# Sequence determinants at the helical and loop surface of a STAS-domain target

The surface of the target covered by the binder was a mixed one. Its helices presented a greasy stretch that included Met86, Phe148, Val151, Met154 and Ile155, edged by the basic residues Arg123 and Lys143. Its loops contributed Asp3, Asn21, Met24, Lys25, Asn53, Tyr54, Asp56 and Lys161. The target was a sulfate transporter/antisigma-factor antagonist STAS protein from Leptotrichiaceae, possibly a single domain of it.

Target sequence: MEDRFLYSEADDTIFIKIEGNATMKNSKTLSDLLAKIFKGEKKNLVFEMSACNYLDSTFLGLIAKCALEIKKTWNSTLYIMNASNMVLSGLKQTGIDKFVEKIEDSSLQLKTSELENQDFSDRKEKTLHILEMHKTLMELNEKNKETFQNVVNMIEKDLNK

The binder was a 63-residue minibinder. It met this surface through its second and third helices and the loops beside them.

Starting sequence: MRREDVEEIIRRIEEAIDKLPPEDERVLELAILANEFRMALRFNFNFDAEYDEYKDELERLLS

Here is the predicted structure of the unmutated complex.
């Protein structure tokens, strides 16, 4: 029921456990952490999603951004661990599934610490985040470009006022 | 919730947008919510979870 992100690091692997609902409301917390991670040394990166109940299009965009960045920066692949059928469907429907590696390991025990929530400082920061996430989805394929073009146009119009 | 319930929510959002001045800040907020409900239909997400996530914001914007 509680929405949170948990962090664990073992040698060359970072695990991020996503619990509850992952949406535009809380995606800044993970986005900020990922920015710090990619400034550091190369690591394996795993999203553990066994407790993820729901994700929206903005959070799907964040997953896509992470998958593209790890390939670009480290020539590596983002791992998605223990994803539900709902999460797998979202990855497939958006085309993200072609950019991630899906794995199962229900026996894994992680020593985790909870990430402190990071709130958007204002409406503009939140709006820019939502814009970036949808533009990232649009980069993946023509169906996504067509699907998200209208909402992106509305956001850009609002930002230019 | 059924598919037609989500379709009704989208319709109500679009009607609310039509009644607002184009400059109203709620126009964009409502459009983003309409986009999320449309994506729930496309991806066949759990409609109850979708509504529960956004219902308070939706009620505030439609009031």
């Amino acid at each position: 029921m509680e929405d949170r992100f948990l962090y664990s690091e073992a040698d060359d692997t970072i695990f991020i456990k996503i619990e509850g609902n992952a949406t535009m409301k809380n995606s800044k917390t993970l986005s900020d952490l990922l920015a710090k991670i990619f400034k550091g040394e190369k690591k394996n990166l795993v999203f553990e999603m066994s407790a993820c109940n729901y994700l929206d299009s903005t959070f799907l965009g964040l997953i896509a951004k992470c998958a593209l960045e790890i390939k670009k920066t480290w020539n590596s692949t983002l791992y998605i661990m223990n994803a539900s059928n709902m999460v797998l469907s979202g990855l497939k429907q958006t085309g993200i599934d072609k950019f991630v590696e899906k794995i199962e390991d229900s026996s894994l025990q992680l020593k985790t610490s909870e990430l402190e929530n990071q709130d958007f400082s204002d409406r503009k920061e939140k709006t820019l985040h939502i814009l970036e996430m949808h533009k990232t989805l649009m980069e993946l394929n023509e169906k996504n470009k067509e699907t998200f073009q209208n909402v992106v146009n509305m956001i850009e119009k609002d930002l230019n006022k | 919730m059924r598919r037609e319930d989500v379709e009704e929510i989208i319709r109500r959002i679009e009607e609310a947008i039509d009644k607002l001045p184009p400059e109203d800040e709620r126009v964009l907020e409502l459009a983003i919510l309409a986009n999320e409900f449309r994506m729930a239909l496309r991806f066949n997400f759990n409609f109850d979870a979708e509504y529960d996530e956004y219902k308070d914001e939706l009620e505030r914007l439609l009031s």

Every structure and every effect on binding described here was computed by a structure prediction model that scored the interface; none was measured. Mutations were tried successively on the parent sequence, meaning the best design up to that point.

## 1. Ala49 to Ile

Binder Ala49 lay on helix 3, where its small side chain only grazed target Tyr54. The mutation put a larger, branched aliphatic group there.

In the Ala49 to Ile variant, the modelled interaction with the target was preserved, and the parent sequence was retained. Ile49 now rested against Tyr54, and binder Asn35 gained a hydrogen bond to target Ser57. The added hydrophobic contact probably contributed little, since the outcome hardly moved.

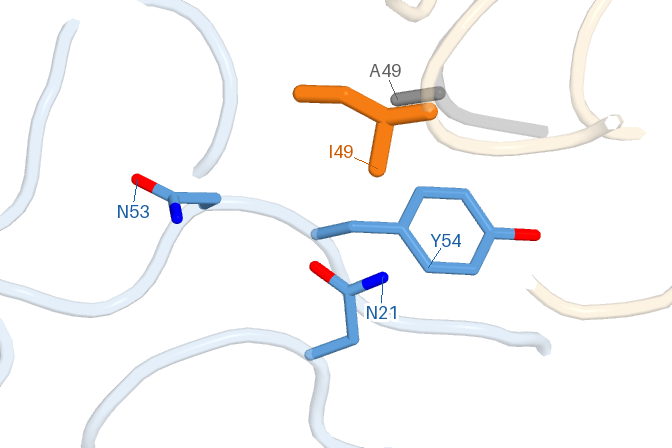
Close-up of Ala49 to Ile, with the old side chain in gray, the new one in orange and target residues Asn21, Asn53 and Tyr54 in blue. Only one of the repeated predictions is pictured each time, with dashes for its possible hydrogen bonds; only those that persist from model to model count as bonds in the text.

## 2. Ile32 to Ala

Binder Ile32, on helix 2, packed against target Met24. The mutation cut this side chain back to a single methyl group.

With Ala at position 32, engagement with the target was predicted to be severely impaired, so the parent sequence stood. The model no longer placed the variant with confidence, and no new contacts could be read. The likely reason is lost hydrophobic bulk beside Met24.

## 3. Glu50 to Asn with Glu53 to Asp

Both mutations fell on helix 3. Binder Glu50 hydrogen-bonded to and packed on target Tyr54. Binder Glu53 hydrogen-bonded to Asn21 and Thr23, packed on Thr23 and Lys25, and formed a salt bridge with Lys25, while its backbone also hydrogen-bonded to Lys25. It sat close to the like-charged Asp3.

Binding of this candidate was expected to decrease relative to the parent sequence, which was kept. Asn50 retained both contacts with Tyr54. Asp53 kept its hydrogen bonds but lost the salt bridge and the packing on Lys25. Binder Ala49 gained packing on Tyr54, whereas binder Tyr54 lost its packing on Lys25. The shorter acid may have reached Lys25 less well, although the paired mutations cannot be separated.

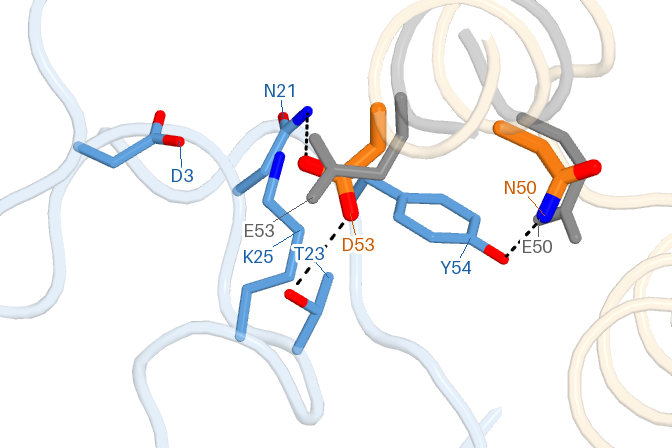
Close-up of Glu50 to Asn and Glu53 to Asp, with target residues Asp3, Asn21, Thr23, Lys25 and Tyr54.

## 4. Met39 to Leu

Binder Met39, on helix 2, packed on target Ser57 and Phe148. The mutation exchanged a flexible, sulfur-containing side chain for a branched aliphatic one.

The model rated the Met39 to Leu variant as probably much tighter than the parent sequence, and Leu39 was carried forward. Leu39 kept Phe148 but gave up Ser57. The backbone of binder Phe43 gained a hydrogen bond to Ser89, while Asn35 lost its hydrogen bond to His134. Leucine's hydrophobic character suited Phe148, but methionine's did too, and the contacts do not explain so large a predicted gain.

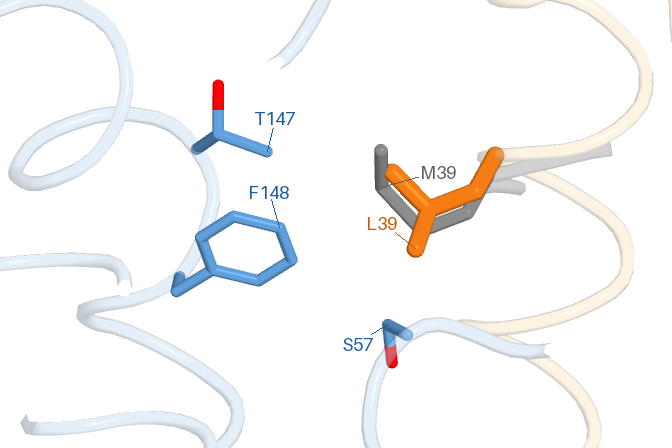
Close-up of Met39 to Leu, with target residues Ser57, Thr147 and Phe148.

## 5. Arg42 to Gln

Binder Arg42, on helix 2, hydrogen-bonded to and packed on target Thr147, with its positive charge close to that of Lys143. The mutation removed the charge but left a polar side chain.

Compared with the parent sequence, Arg42 to Gln was predicted to preserve affinity for the target; it was not carried forward. Gln42 still hydrogen-bonded to Thr147 but no longer packed on it, and binder Ala49 gained packing on Tyr54. Relief from the neighbouring Lys143 charge may have offset the lost packing.

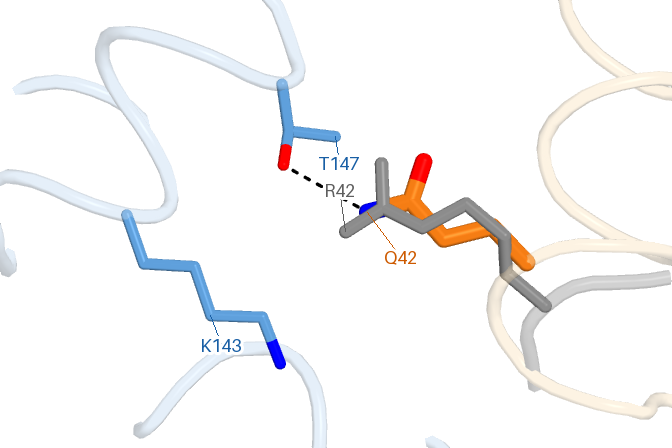
Close-up of Arg42 to Gln, with target residues Lys143 and Thr147.

## 6. Ala49 to Gly with Glu57 to Ile

On helix 3, binder Ala49 made only slight contact with target Asn21, Asn53 and Tyr54, and binder Glu57 touched Lys25 just as lightly. One mutation removed a methyl group; the other replaced an acid with a hydrophobic residue.

In this double variant, the modelled interaction with the target was greatly weakened, and the parent sequence remained in place. No trustworthy placement was obtained, so neither new residue could be assigned contacts. Glycine's tendency to loosen helices and the loss of an acid near Lys25 are both plausible causes, which this candidate could not distinguish.

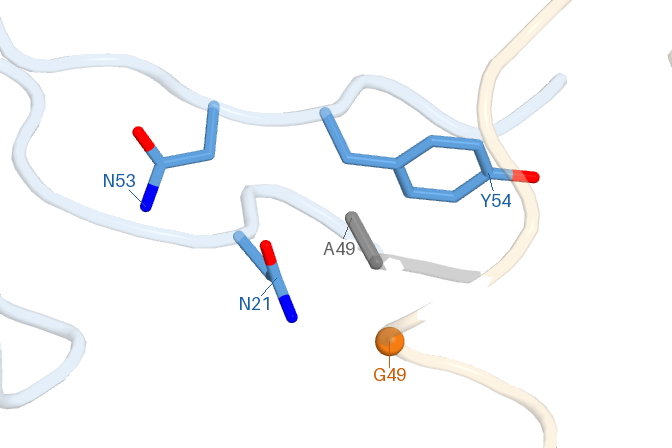
Close-up of Ala49 to Gly, with target residues Asn21, Asn53 and Tyr54.

## 7. Glu36 to Ser

Binder Glu36, on helix 2, packed on target Met24 and Asp56, and its side chain hydrogen-bonded to both the backbone and the side chain of Ser57. It also lay near the like charge of Asp56. The mutation substituted a short, neutral hydroxyl residue.

With Ser at position 36, engagement with the target was predicted to be severely impaired, and the mutation was dropped. The model lost confidence in the binding arrangement, leaving no contacts to compare. Serine is polar but small, and probably could not span the same group of neighbours.

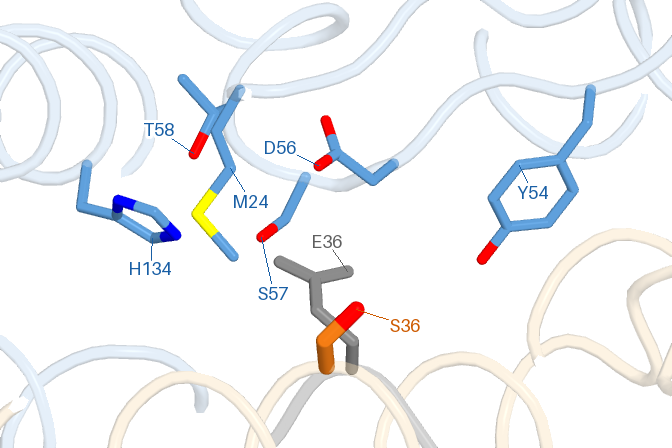
Close-up of Glu36 to Ser, with target residues Met24, Tyr54, Asp56, Ser57, Thr58 and His134.

## 8. Phe45 to Asn

Binder Phe45 lay in the loop between helices 2 and 3, packed on target Tyr54, Leu55, Met86 and Gly90. The mutation replaced an aromatic ring with a small amide.

Binding of the Phe45 to Asn variant was expected to stay level with the parent sequence, which was left unchanged. Asn45 retained Tyr54 and Met86 but not Leu55 or Gly90. Elsewhere, binder Glu29 gained a salt bridge with Arg123 and Glu36 gained packing on Ser57, while Glu25 lost packing on Arg123 and Glu53 lost packing on Tyr54. These gains and losses may roughly have cancelled.

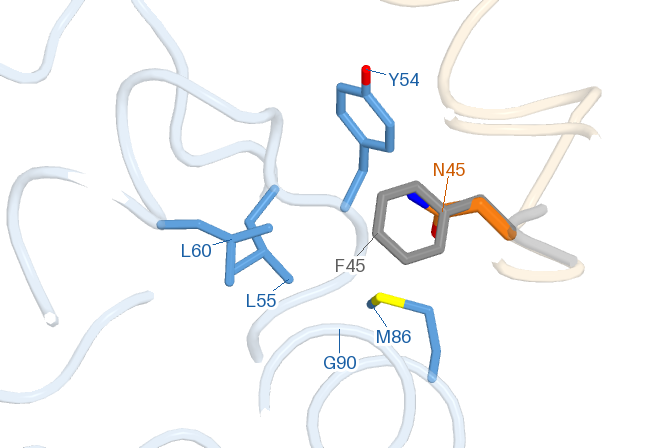
Close-up of Phe45 to Asn, with target residues Tyr54, Leu55, Leu60, Met86 and Gly90.

## 9. Asn35 to Met with Glu53 to Ile

Binder Asn35, on helix 2, packed on target Val151. Binder Glu53, on helix 3, hydrogen-bonded to Asn21 and Thr23, formed a salt bridge and a backbone hydrogen bond with Lys25, and packed on all three as well as Tyr54. Both mutations introduced hydrophobic side chains.

The model rated this candidate as probably far looser than the parent sequence, and neither mutation was kept. Met35 packed on His134, Phe148 and Val151, a wider set than before. Ile53 retained its packing on Asn21, Thr23 and Tyr54 and its backbone hydrogen bond, but lost the side-chain hydrogen bonds and the salt bridge. The Pro22 backbone hydrogen bond to Lys161 and the packing between the binder's and the target's Tyr54 also disappeared. Loss of the charge facing Lys25 is a likely contributor, though the pairing leaves its share unknown.

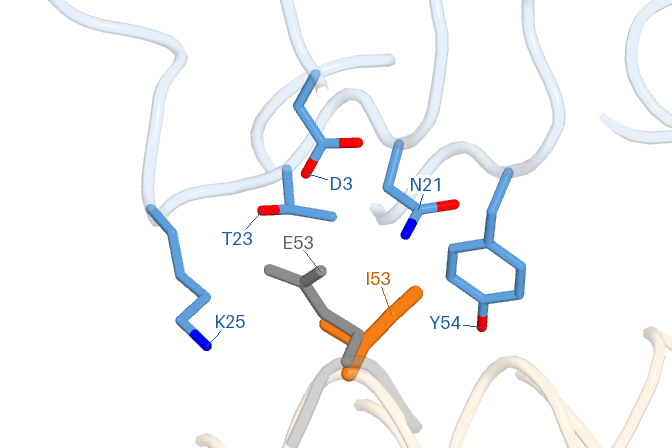
Close-up of Glu53 to Ile, with target residues Asp3, Asn21, Thr23, Lys25 and Tyr54.

## 10. Glu25 to Asp

Binder Glu25, near the start of helix 2, packed on target Arg123 and hydrogen-bonded to it through its backbone. The mutation kept the negative charge on a shorter side chain.

Compared with the parent sequence, Glu25 to Asp was predicted to enhance affinity for the target, and Asp25 was carried forward. Asp25 kept both earlier contacts and added salt bridges with Arg123 and Lys161, despite lying near the like-charged Asp158. Binder Glu29 also gained a salt bridge with Arg123. Against this, Pro22 lost its backbone hydrogen bond to Lys161 and Glu36 its packing on Met24. The new pairing of opposite charges probably favored the variant.

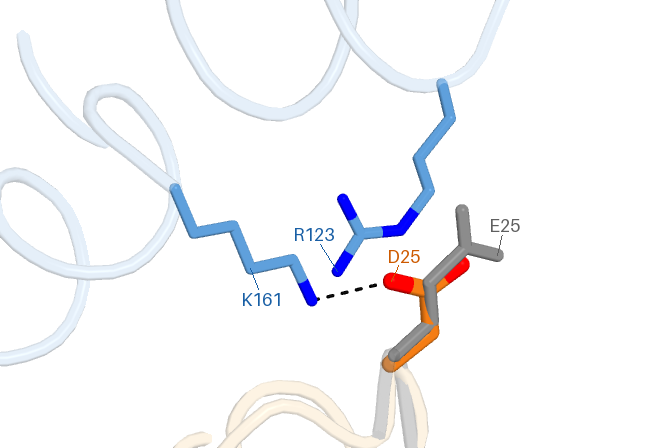
Close-up of Glu25 to Asp, with target residues Arg123 and Lys161.

## 11. Asp24 to Ile

Binder Asp24, in the loop before helix 2, made only marginal contact with target Lys161. The mutation exchanged its acid for a hydrophobic side chain.

In the Asp24 to Ile variant, the modelled interaction with the target was greatly weakened, and the parent sequence was retained. No reliable placement emerged, so contacts for Ile24 could not be described. The slight contact of Asp24 does not account for so large a loss, though removing a negative charge near Lys161 may have played a part.

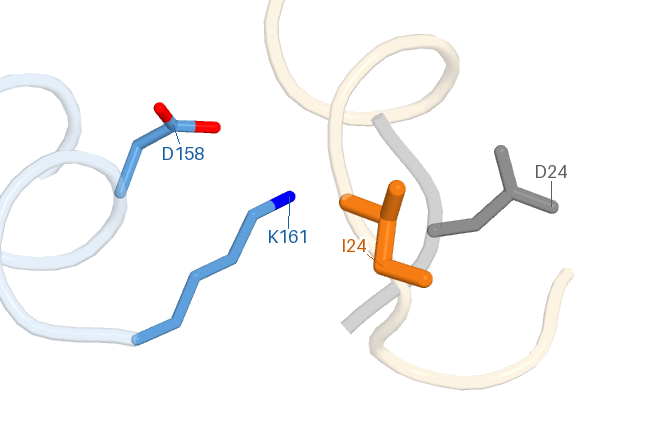
Close-up of Asp24 to Ile, with the variant laid onto the earlier design's pose and target residues Asp158 and Lys161 shown.

## 12. Glu53 to Gln

In the current parent, binder Glu53 hydrogen-bonded to target Asn21, packed on Asn21, Thr23 and Tyr54, and held Lys25 through a salt bridge and a backbone hydrogen bond. Asp3 remained nearby. The mutation changed little but the charge.

With Gln at position 53, engagement with the target was predicted to be severely impaired, so Glu53 stayed. Gln53 kept only the hydrogen bond to Asn21 and the packing on Tyr54. New hydrogen bonds from binder Asn35 to Ser57 and from binder Tyr54 to target Tyr54 accompanied losses at Asp25, Glu29 and Ile32. The neutral amide could not form the salt bridge with Lys25, which probably mattered more than relief from Asp3.

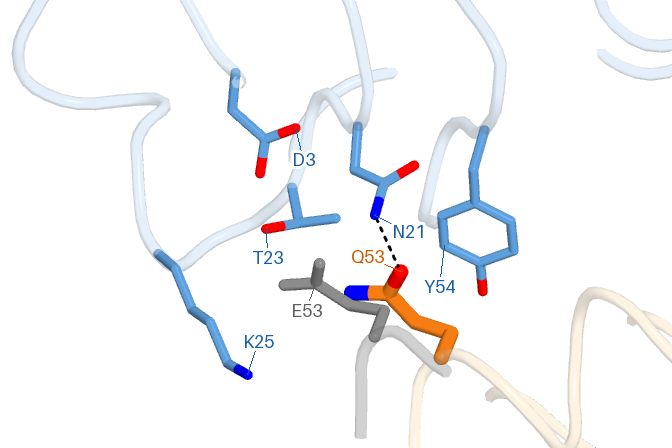
Close-up of Glu53 to Gln, with target residues Asp3, Asn21, Thr23, Lys25 and Tyr54.

## 13. Phe45 to Leu with Glu57 to Asp

Binder Phe45, in the loop, packed on target Tyr54, Met86 and Gly90. Binder Glu57, on helix 3, formed a salt bridge with Lys25. The mutations replaced an aromatic side chain with an aliphatic one and shortened an acid.

Binding of this candidate was expected to increase relative to the parent sequence, and both mutations were carried forward. Leu45 packed on Met86 alone, while Asp57 preserved the salt bridge. Binder Asn46 gained a hydrogen bond to the backbone of Asn53, Ala49 packed on Asn53, and Glu36 packed on Met24. Glu29 lost its salt bridge with Arg123, and Glu53 its packing on Asn21 and Tyr54. The new contacts around Asn53 may have helped, but the credit cannot be divided between the two mutations.

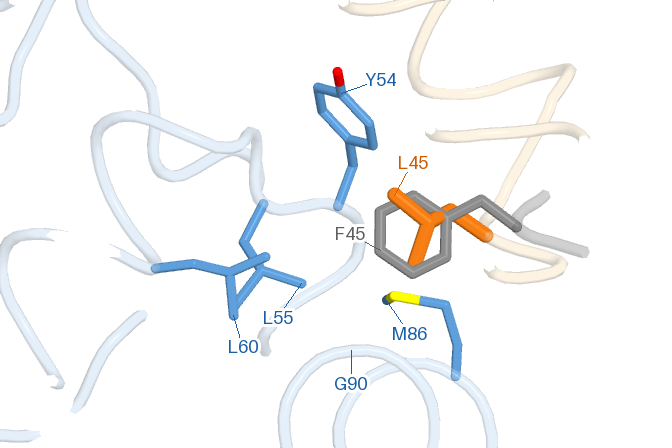
Close-up of Phe45 to Leu, with target residues Tyr54, Leu55, Leu60, Met86 and Gly90.

## 14. Leu28 to Gln

Binder Leu28, on helix 2, packed on target Met154, Ile155 and Asp158. The mutation placed a polar amide in this largely greasy setting.

The model rated Leu28 to Gln as probably looser than the parent sequence, which was kept. Gln28 gained a hydrogen bond to Thr127 and still packed on Ile155 and Asp158, but it lost Met154. Ile32, Ala49 and Glu53 each gained a contact elsewhere, while Arg42 lost its packing on Thr147. The polar side chain was probably a poorer partner for the hydrophobic residues.

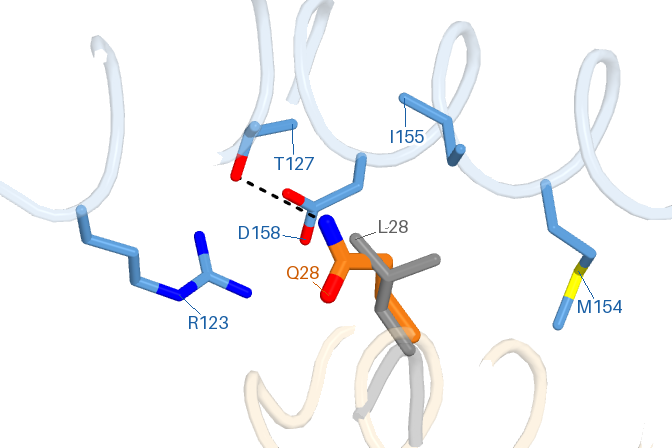
Close-up of Leu28 to Gln, with target residues Arg123, Thr127, Met154, Ile155 and Asp158.

## 15. Tyr54 to Asn

Binder Tyr54, on helix 3, packed on target Met24, Lys25 and Tyr54 and hydrogen-bonded to Asp56. The mutation removed the aromatic ring but kept a polar group.

Compared with the parent sequence, Tyr54 to Asn was predicted to reduce affinity for the target sharply, and it was rejected. Asn54 scarcely reached target Tyr54 and made none of the other contacts. Packing by Glu36 on Met24 and by Leu45 on Met86 also vanished, as did the Asn46 hydrogen bond. Asparagine was probably too small to replace the broad aromatic surface.

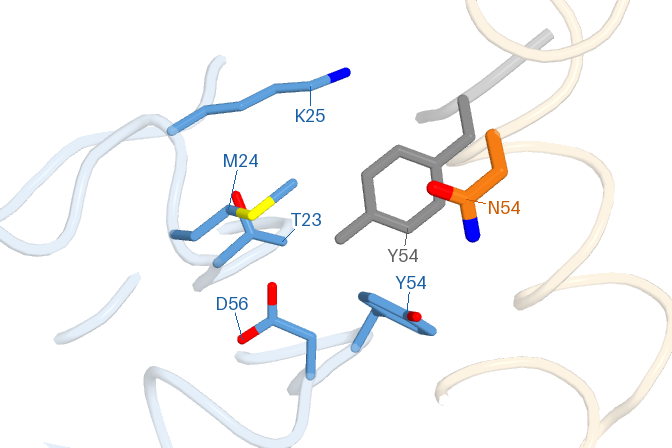
Close-up of Tyr54 to Asn, with target residues Thr23, Met24, Lys25, Tyr54 and Asp56.

## 16. Asp24 to Glu with Glu36 to Leu

Binder Asp24 lightly touched target Lys161. Binder Glu36 packed on Met24, Asp56 and Ser57 and hydrogen-bonded to the side chain and backbone of Ser57, with the like charge of Asp56 nearby. One mutation lengthened an acid; the other made a charged position hydrophobic.

In this double variant, the modelled interaction with the target was greatly weakened, and the parent sequence stood. Glu24 had no steady contact, and Leu36 kept only Met24. Leu39, Phe43 and Asn46 gained packing, but the Glu23 backbone hydrogen bond and the Asp25 salt bridge to Lys161 were lost. Leucine cannot hydrogen-bond to Ser57 through its side chain, a probable but not isolated cause.

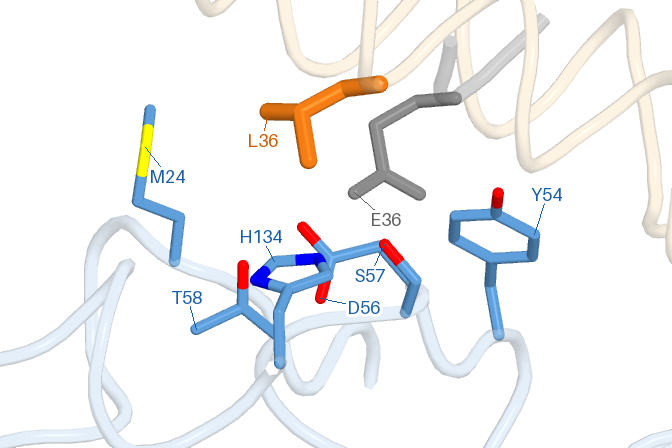
Close-up of Glu36 to Leu, with target residues Met24, Tyr54, Asp56, Ser57, Thr58 and His134.

## 17. Leu28 to Asp with Ala31 to Tyr

On helix 2, binder Leu28 packed on target Met154, Ile155 and Asp158, and Ala31 packed on Met154. The mutations introduced a negative charge and a large aromatic side chain.

With both mutations present, engagement with the target was predicted to be impaired, and neither was retained. Asp28 formed a salt bridge with Arg123 but lost Ile155 and sat near the like charge of Asp158. Tyr31 packed on Val151 and Met154. The contacts of Glu23 and Asp25 with Lys161 were lost, although Ile32 and Ala49 gained packing. An acid beside Asp158 was probably unfavorable, but Tyr31 may also have contributed.

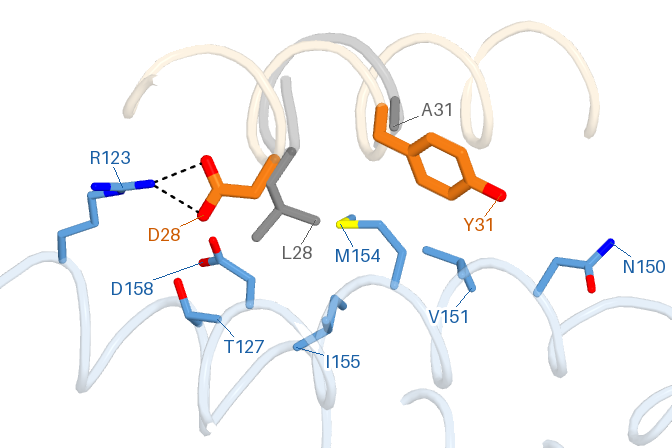
Close-up of Leu28 to Asp and Ala31 to Tyr, with target residues Arg123, Thr127, Asn150, Val151, Met154, Ile155 and Asp158.

## 18. Leu28 to Tyr with Asn46 to Ile

Binder Leu28 again packed on target Met154, Ile155 and Asp158, while loop residue Asn46 hydrogen-bonded to the backbone of Asn53. The mutations brought in an aromatic ring and an aliphatic side chain.

Binding of this candidate was expected to decrease greatly relative to the parent sequence, which remained unchanged. Tyr28 packed on Arg123 and Asp158 but missed Met154 and Ile155. Ile46 packed on Met86 without replacing the hydrogen bond. Contacts from Glu36, Phe43 and Leu45 were lost as well. The bulkier ring may have fitted poorly at position 28, but the effects of the two mutations remain entangled.

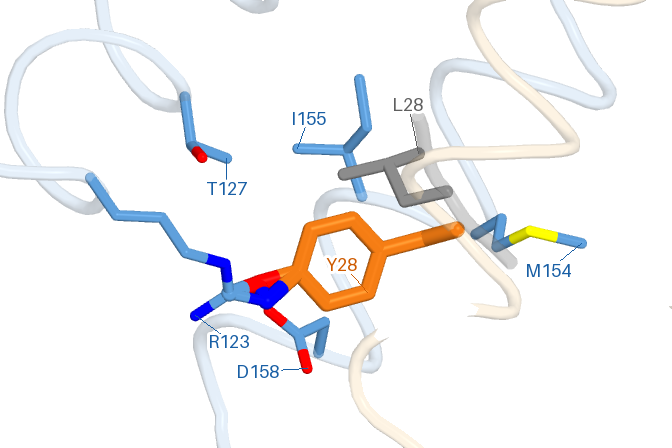
Close-up of Leu28 to Tyr, with target residues Arg123, Thr127, Met154, Ile155 and Asp158.

## 19. Ala49 to Ile in the later parent

The mutation of section 1 was repeated on a parent that now carried Asp25, Leu39, Leu45 and Asp57. Here binder Ala49 packed on target Asn53.

The model rated Ala49 to Ile as probably far looser than the parent sequence, and Ala49 was kept. Ile49 packed on both Asn53 and Tyr54, yet binder Asn46 lost its hydrogen bond to the backbone of Asn53. The larger side chain may have disturbed this neighbouring contact, although that single loss hardly explains the size of the effect.

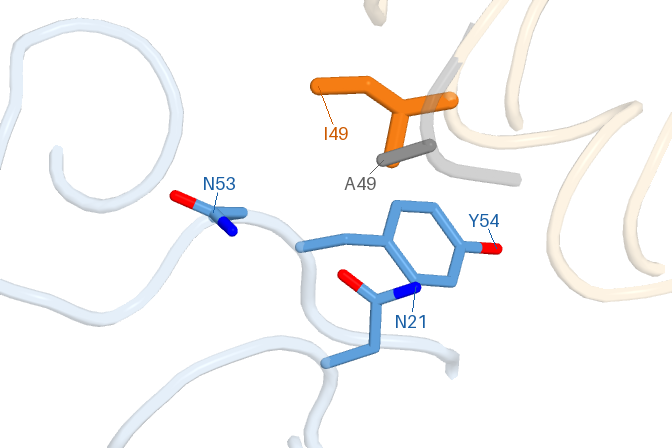
Close-up of Ala49 to Ile, with target residues Asn21, Asn53 and Tyr54.

## The resulting design

The best design was therefore the parent sequence reached in section 13. It combined Glu25 to Asp, Met39 to Leu, Phe45 to Leu and Glu57 to Asp, and was predicted to bind far better than the starting sequence.

Final sequence: MRREDVEEIIRRIEEAIDKLPPEDDRVLELAILANEFRLALRFNLNFDAEYDEYKDDLERLLS

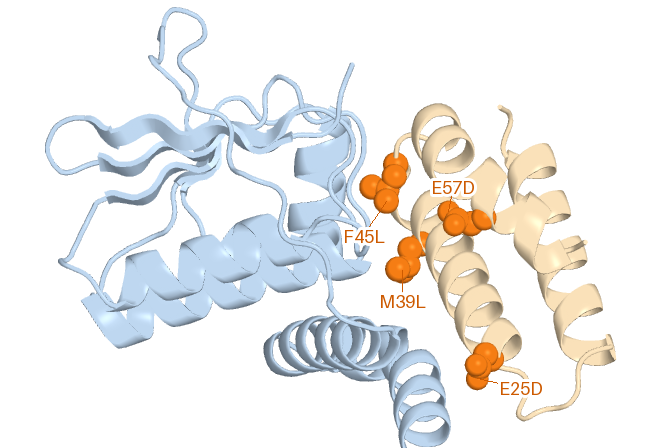
The whole final complex, with the target in pale blue, the binder in pale orange and the side chains that differ from the start as orange spheres.

## What this target wants from a binder

The predictions favored a hydrophobic face on helix 2. Leucine at position 28 suited Met154 and Ile155, and the amide, acid and aromatic ring tried there all fared worse, the latter two alongside other mutations. Position 32 needed more bulk than alanine, near Met24. At position 39, leucine was strongly preferred to methionine against Phe148, for reasons the contacts left open.

Acidic side chains were favored where the target offered basic or hydrogen-bonding partners. Aspartate at position 25 faced Arg123 and Lys161. Glutamate at position 53 faced Lys25, and loss of its charge alone was severely unfavorable. Glutamate at position 36 engaged Ser57, where serine failed alone and leucine failed in a pair. Aspartate at position 24 was also preferred, despite its slight contact. At position 57, aspartate belonged to a favorable pair and isoleucine to a very unfavorable one, so an acid near Lys25 is the safer choice.

On helix 3, position 54 called for a tyrosine, which combined aromatic packing with a hydrogen bond to Asp56. Alanine was the safest residue at position 49, because isoleucine was neutral in one parent and strongly unfavorable in another. Positions 42 and 45 were more tolerant: glutamine matched arginine at the first, and asparagine matched phenylalanine at the second, where leucine was kept as part of a pair.

The predictions therefore advise against trimming the side chains at positions 32, 36 and 54, neutralizing Glu53, or placing polar groups at position 28. They also caution that an added contact is no guarantee of tighter predicted binding, and that a mutation should be judged again whenever its surroundings change.